# Designing a nanobody against a plasmid stabilization system protein

The target is a plasmid stabilization system protein from the Rhizobium/Agrobacterium group.

Target sequence: MRYRVVFDQAADADLAELYDYIAPKAGRAIARRYINELVGHCAAFETFPARGTRHDEFGAGIRVVGFKRKASIVFRIDADLVTIMRILHRGKSLGGGHDIEDDEF

Starting nanobody (numbered sequentially, without an antibody scheme): QLQLVESGGGLVQPGGSLRLSCEASGFFGVPYTMYWYRQAPGKQRELVAFINSGGSANYADSVKGRFTISRDNAKNTVYLQMNSLRPEDTAIYYCVTYRRRGLVEISYWGKGTPVTVSS

Backbone model:
């Protein structure tokens, strides 16, 4: 079964914020590559999207998976749809104090 | 900016009818497919129907023959006519569209309109 992978407006804004966080530290080329790889990783959720850890305390059906030890992908699966809800970078909490540690994968 | 506003929800007895509307703003001259999703308490969202810019409609099996989706492009409004309503149709109904920005597809959701079908 193939899922449609979409980004919530908040997740799209999070991608822009993440770019703005990386670019001054590592350069624009590295930031662009990181964002492109993250988006490509999300696109792969079109098959076998039930991955990562369930965090129903953040909302029914919420799942979280880490990406390259610098970001967390917060998403949910509904019927034929995978919605990327948020992209959180290292050090941010998704309410309730439940973070993915930088070195967890 | 893209904005979707649903209306027409309410309380209705089984066998009754409701007509939902989804008014879209910010879509001047841009074709779009409009989707209706619903979510009952404690359940996952489910696709109900969708209609492309040319008026071609598709329905979930659970609503075929009872629901009709239509659009008025001049008003940027999509309608969901819901007939022969059942208690199982009780949910918050959302209109949704998608827009591509580079490599990502971004979803735009209305705030929802509640529908209650109770005996």
């Amino acid at each position: 079964m193939r899922y449609r992978v979409v980004f919530d407006q908040a997740a799209d804004a999070d991608l822009a914020e993440l770019y703005d966080y990386i670019a001054p530290k590592a350069g624009r080329a590295i930031a662009r590559r990181y964002i492109n790889e993250l988006v490509g990783h999300c696109a792969a959720f079109e098959t076998f999207p039930a991955r990562g850890t369930r965090h129903d305390e953040f909302g029914a059906g919420i799942r979280v998976v880490g990406f390259k030890r610098k970001a967390s992908i917060v998403f949910r699966i509904d019927a034929d749809l995978v919605t990327i809800m948020r992209i959180l970078h290292r050090g941010k909490s998704l309410g309730g104090g439940h973070d993915i540690e930088d070195d967890e994968f | 900016q893209l904005q979707l506003v649903e209306s027409g929800g309410g309380l209705v007895q089984p066998g009754g009818s409701l007509r939902l509307s989804c008014e879209a703003s910010g879509f001047f001259g841009v074709p779009y497919t409009m989707y209706w999703y619903r979510q009952a308490p404690g359940k996952q969202r489910e696709l109900v129907a969708f209609i492309n810019s040319g008026g071609s409609a598709n329905y979930a099996d659970s609503v075929k023959g009872r629901f009709t989706i239509s659009r008025d492009n001049a008003k940027n409004t999509v309608y969901l006519q819901m007939n022969s309503l059942r208690p199982e149709d009780t949910a918050i109904y959302y209109c949704v569209t998608y827009r591509r920005r580079g490599l990502v597809e971004i979803s735009y959701w209305g705030k929802g309109t509640p529908v209650t079908v109770s005996s």

All structures and binding outcomes here are computed predictions rather than measurements.

## 1. S107→T

S107→T is predicted to be strongly unfavorable for binding. In the starting nanobody, CDR3 residue S107 rests against target V6 and pairs backbone to backbone with target F7, also hydrogen-bonding to that backbone through its hydroxyl. The mutant cannot be placed reliably on the target. Threonine keeps the hydroxyl, so its branching methyl may be the problem this close to the target's strand.

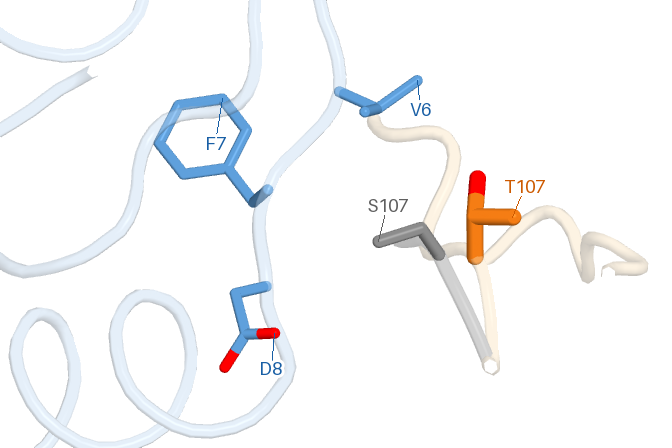
S107→T laid onto the parent's pose near target V6, F7 and D8, with the old side chain gray, the new one orange and target residues blue. The close-ups each come from a single predicted structure, whose polar contacts are dashed; the description keeps to bonds found in a majority of the models.

## 2. Y108→D

The Y108→D mutant performs worse in the prediction than the parent sequence, meaning the best design so far. Y108 in CDR3 lies against Q9 on a target helix, and with aspartate no dependable binding mode emerges. A short, charged side chain probably cannot replace the broad face of the ring.

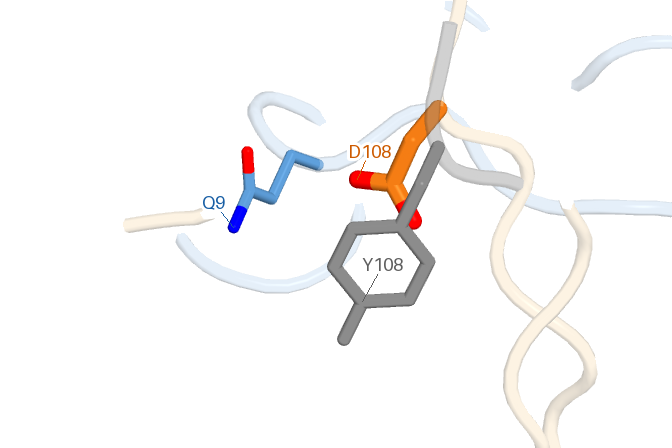
Y108→D beside target Q9.

## 3. F28→T

Versus the parent sequence, F28→T is expected to bind about equally well. Neither residue makes a lasting target contact from this CDR1 position, which likely explains why losing the ring costs so little. F28 stays.

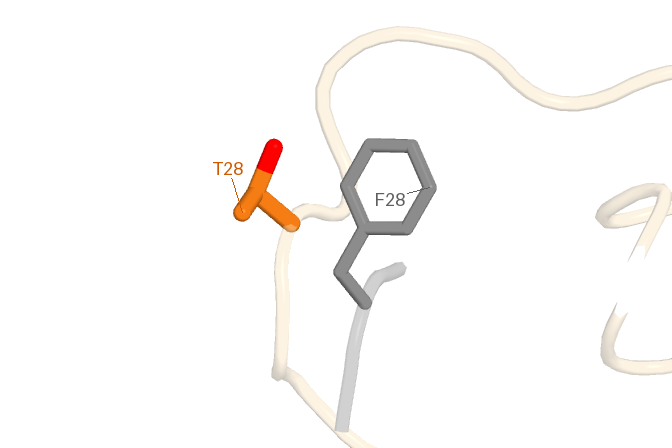
F28→T, with no target residue close enough to draw.

## 4. I106→V

When I106→V is introduced, predicted binding improves, and the mutant becomes the parent sequence. Valine touches the same target helix residues as isoleucine, Q9 and D12, but the nanobody shifts. Its Y35 now meets target L81, its Q44 trades a hydrogen bond to the target's I77 backbone for contact with G59, and its R45 leaves target D78 for a salt bridge with D8. Binder Y98 loses touch with target R4.

The shorter side chain may let CDR3 settle more comfortably against the helix, though the gain cannot be assigned to any one contact.

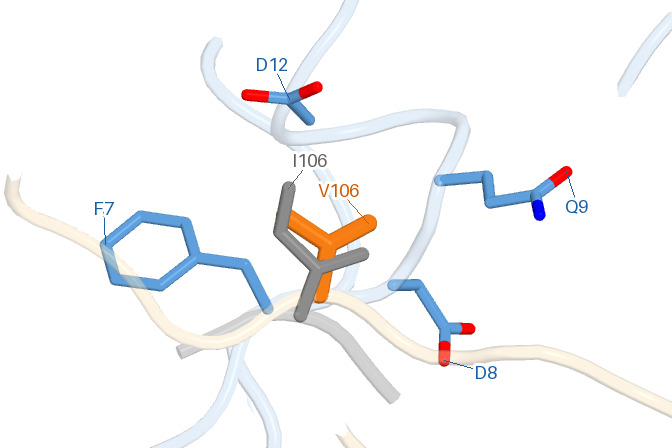
I106→V among target F7, D8, Q9 and D12.

## 5. S107→T with V106 in place

Incorporating S107→T is again predicted to reduce affinity sharply. In the shifted pose, serine still pairs with the backbone of target F7 and also hydrogen-bonds with target Q9. Threonine yields no trustworthy complex, suggesting that branching next to the backbone is awkward in both settings.

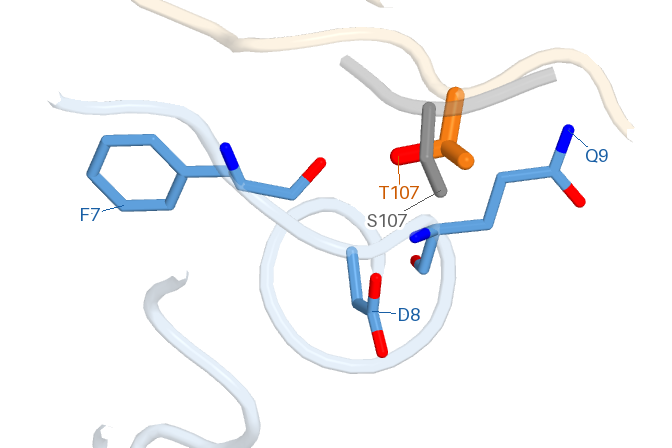
S107→T overlaid on the parent's pose by target F7, D8 and Q9.

## 6. Y98→F

As far as modelled binding goes, Y98→F is beneficial, and it is carried forward. This CDR3 ring keeps its contacts with target V6 and L81 and reaches target R4 again. Removing the hydroxyl plausibly suits the greasy patch formed by V6 and L81.

The surroundings adjust too. Framework Y37 gains a hydrogen bond to target D80 and contact with L81, while binder R45 returns from target D8 to D78. Binder Y35 and Q44 let go of target L81 and G59, respectively.

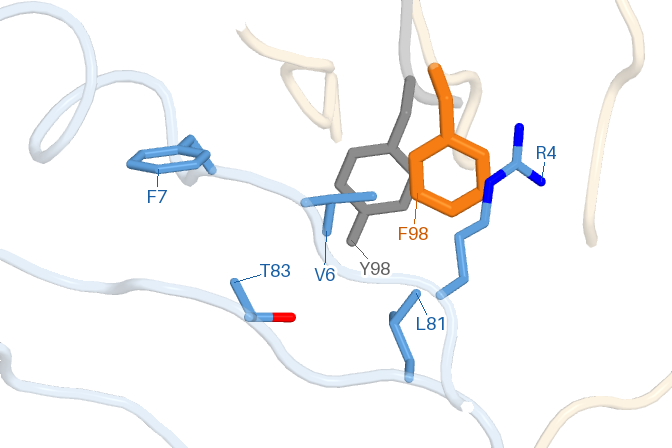
Y98→F with target R4, V6, F7, L81 and T83.

## 7. Y35→E

Y35→E comes out as highly unfavorable for predicted binding. The CDR1 tyrosine hydrogen-bonds to target R4, and the mutant has no well-defined placement. Glutamate looks like a natural partner for arginine, but it may lack the reach and rigid support that the ring gives the hydroxyl.

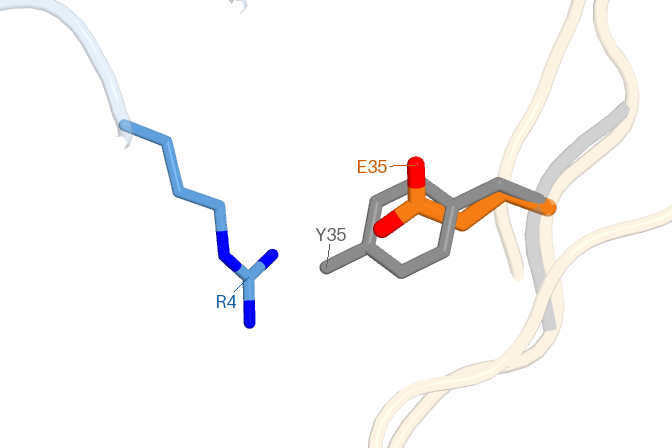
Y35→E superimposed on the parent's pose next to target R4.

## 8. E105→Q

Against the target, the E105→Q mutant is computed to perform far worse than the parent sequence. E105 in CDR3 forms a salt bridge with target R4, leans on V6 and pairs with the F7 backbone. Glutamine has nearly the same shape, yet leaves the complex uncertain, which points to the negative charge as the important feature.

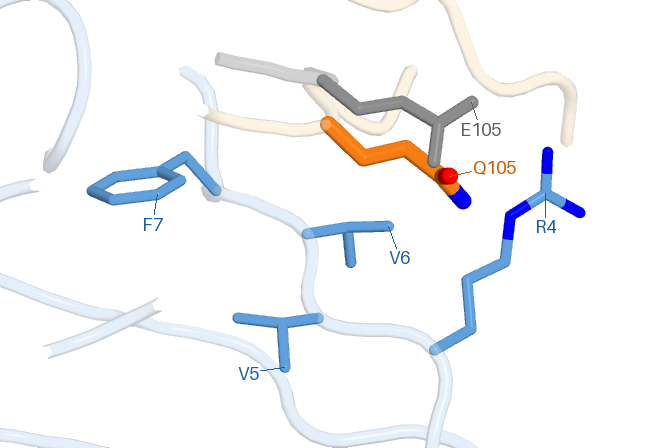
E105→Q laid onto the parent's pose along target R4, V5, V6 and F7.

## 9. S107→Y

Compared with the parent sequence, S107→Y is predicted to bind much worse. Serine here contacts target V6 and pairs with the F7 backbone, whereas tyrosine gives no convincing arrangement. A bulky, rigid ring may be hard to fit while the backbones stay paired.

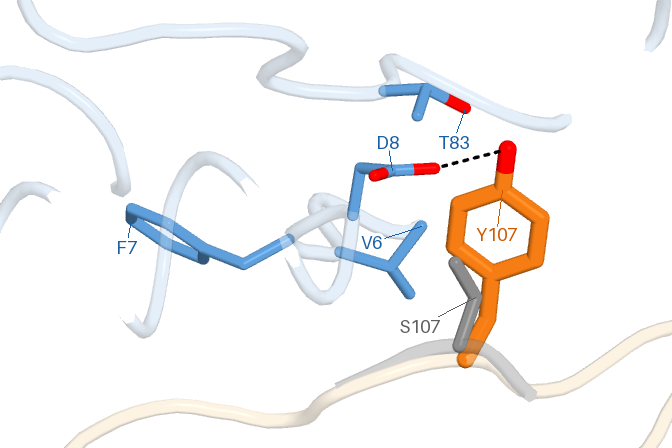
S107→Y near target V6, F7, D8 and T83.

## 10. Y35→V, R101→Y and S107→K

When Y35→V, R101→Y and S107→K go in together, predicted binding is greatly weakened. Valine cannot make Y35's hydrogen bond to target R4, tyrosine cannot make R101's salt bridge to target D12, and lysine puts a charge where serine meets target V6. No reliable complex results, and any of the changes could be responsible.

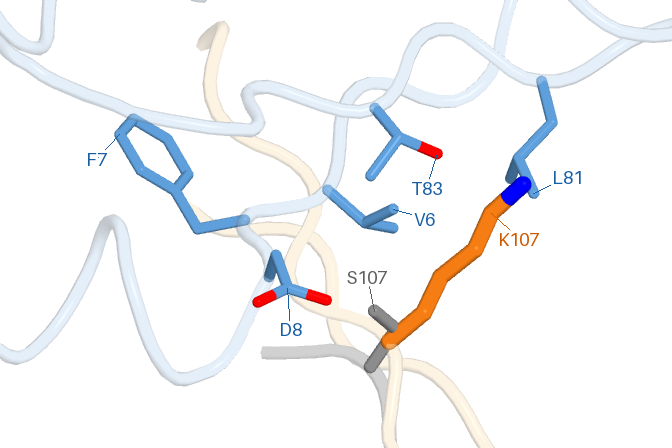
S107→K overlaid on the parent's pose near target V6, F7, D8, L81 and T83.

## 11. T33→D

Incorporating T33→D is expected to boost affinity, so it joins the parent sequence. Neither threonine nor aspartate steadily touches the target from this CDR1 position, and the contacts do not explain the gain. Longer-range attraction to target R4 is one unconfirmed possibility.

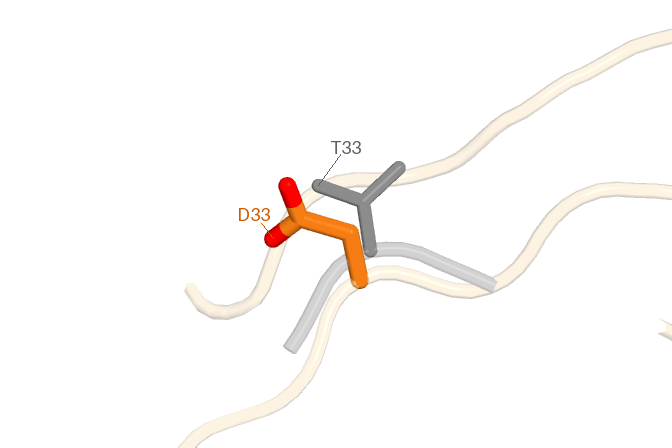
T33→D, with no target residue near enough to show.

## 12. R101→K

For predicted binding, R101→K is neutral. Lysine preserves this CDR3 position's salt bridge with target D12 and also rests against that residue. Positive charge seems to matter more than which side chain supplies it. The parent sequence keeps arginine.

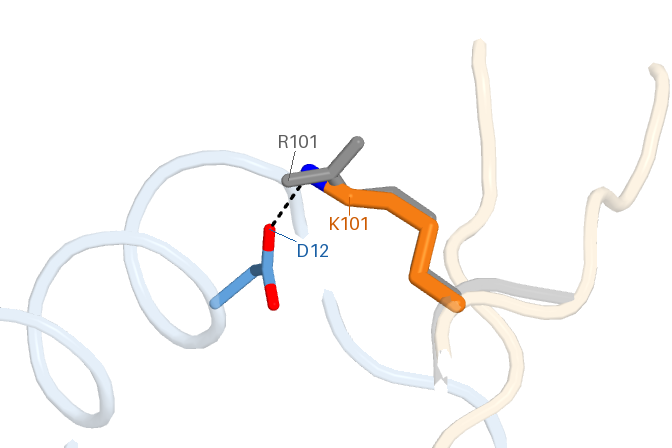
R101→K facing target D12.

## 13. F98→P, E105→A and V106→L

The combination of F98→P, E105→A and V106→L is very unfavorable in the prediction. It removes the ring covering target R4, V6 and L81, deletes the charge paired with R4, and enlarges the side chain against target Q9 and D12. The mutant's placement is unresolved. Given E105→Q, the lost charge might be enough, but the effects cannot be separated here.

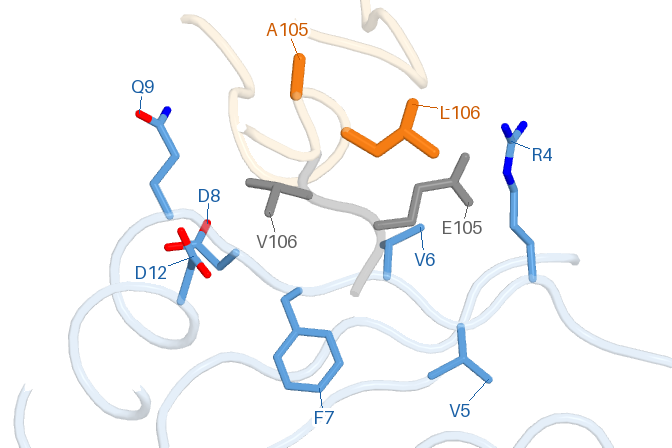
E105→A and V106→L laid onto the parent's pose beside target R4 through Q9 and D12.

## 14. Y32→P, V104→I and S107→Q

The mutant carrying Y32→P, V104→I and S107→Q is predicted to outperform the parent sequence, and all three changes are kept. Binder position 32 has no steady target contact before or after. I104 retains valine's contacts with target F7 and V39 and extends to D12. Q107, like serine, sits against target V6 and pairs with the F7 backbone. Elsewhere, binder R101 gains packing against target D12, while binder E105 and W109 lose contact with target V6 and L81, respectively.

The extra reach of I104 could explain the gain, but no mutant isolates it. Position 107 evidently need not be small in this setting, perhaps because glutamine is flexible and unbranched near the backbone.

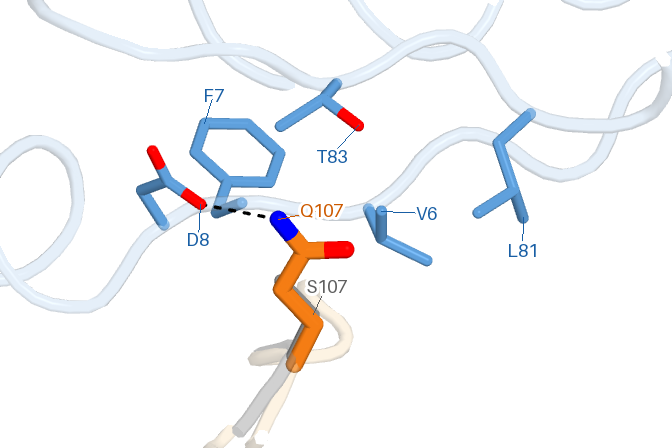
S107→Q with target V6, F7, D8, L81 and T83.

## 15. E105→W

Versus the parent sequence, E105→W is modelled to bind far worse. Tryptophan maintains backbone pairing with target F7 but loses the salt bridge to R4, and binder Y37 stops packing against target D80. As with glutamine, the likely cost is the missing charge, which backbone pairing does not make up for.

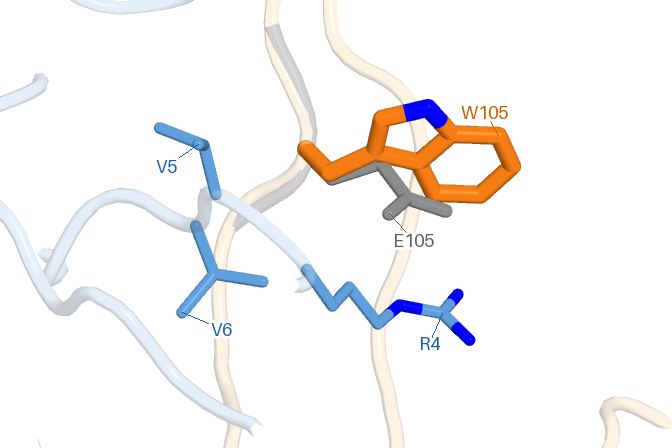
E105→W beside target R4, V5 and V6.

## 16. Y108→I

With Y108→I introduced, computed binding weakens severely. Isoleucine only grazes target Q9, where tyrosine lies against it. Binder Y35 loses its hydrogen bond to target R4, and binder Y37 loses its hold on target D80.

New contacts appear, from binder D33 to target R4 (a salt bridge), Y35 to L81 and Q44 to G59, but they do not compensate. The ring at 108 may help orient the whole nanobody.

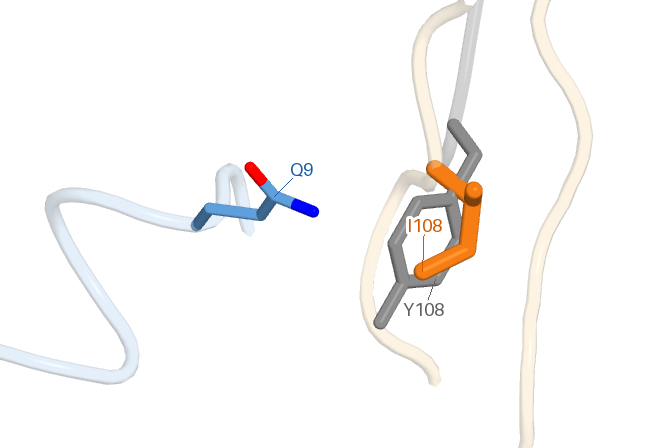
Y108→I next to target Q9.

## 17. I104→V, V106→L and Q107→D

Incorporating I104→V, V106→L and Q107→D is predicted to cut affinity heavily. The changes shorten the side chain reaching target F7, D12 and V39, add bulk against Q9 and D12, and put an acid beside V6. No credible pose is found. Crowding by leucine or repulsion between aspartate and target D8 could contribute, but neither is tested alone. The parent sequence stands.

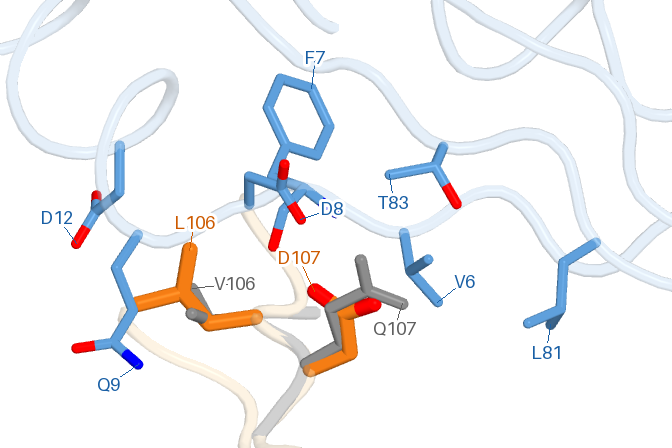
Q107→D and V106→L overlaid on the parent's pose near target V6 through Q9, D12, L81 and T83.

## The best design and what the target favors

Mutant 14 is the best overall, with far better predicted binding than the start and a confidently modelled interface. It carries Y32→P, T33→D, Y98→F, V104→I, I106→V and S107→Q.

Final sequence: QLQLVESGGGLVQPGGSLRLSCEASGFFGVPPDMYWYRQAPGKQRELVAFINSGGSANYADSVKGRFTISRDNAKNTVYLQMNSLRPEDTAIYYCVTFRRRGLIEVQYWGKGTPVTVSS

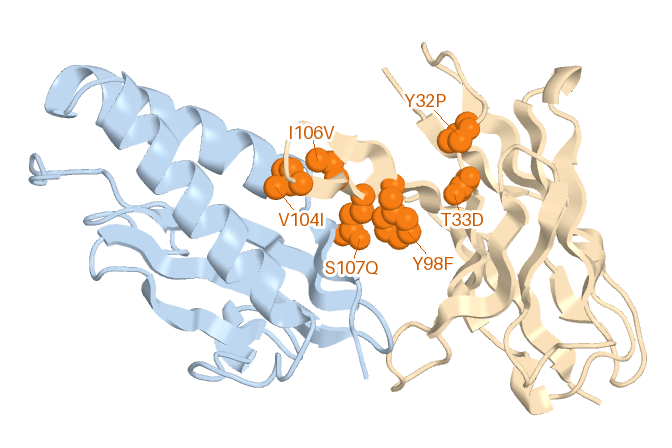
The final complex, with the target pale blue, the binder pale orange and side chains that differ from the start as orange spheres.

The predictions favor a CDR3 that runs alongside the target's strand, with binder positions 105 and 107 paired to the F7 backbone. Complementary charges flank this pairing: glutamate at 105 for target R4, and arginine or lysine at 101 for target D12.

For packing, they favor phenylalanine at 98 over target V6 and L81, a compact valine at 106 against the helix, and tyrosine at 108 on target Q9. The best design also places hydrophobic I104 against target F7 and V39, and L103 against target N36. Outside CDR3, binder Y35 and Y37 hydrogen-bond to target R4 and D80, binder R45 rests on target D78, and aspartate at 33 helps without a steady contact.

The changes to avoid, by these predictions, are neutralizing E105, giving up the ring at 35 or 108, and putting threonine or tyrosine at 107. That position accommodates serine, or glutamine at least alongside P32 and I104. Charged residues at 107 and leucine at 106 appear only in unfavorable combinations, so the case against them is less certain.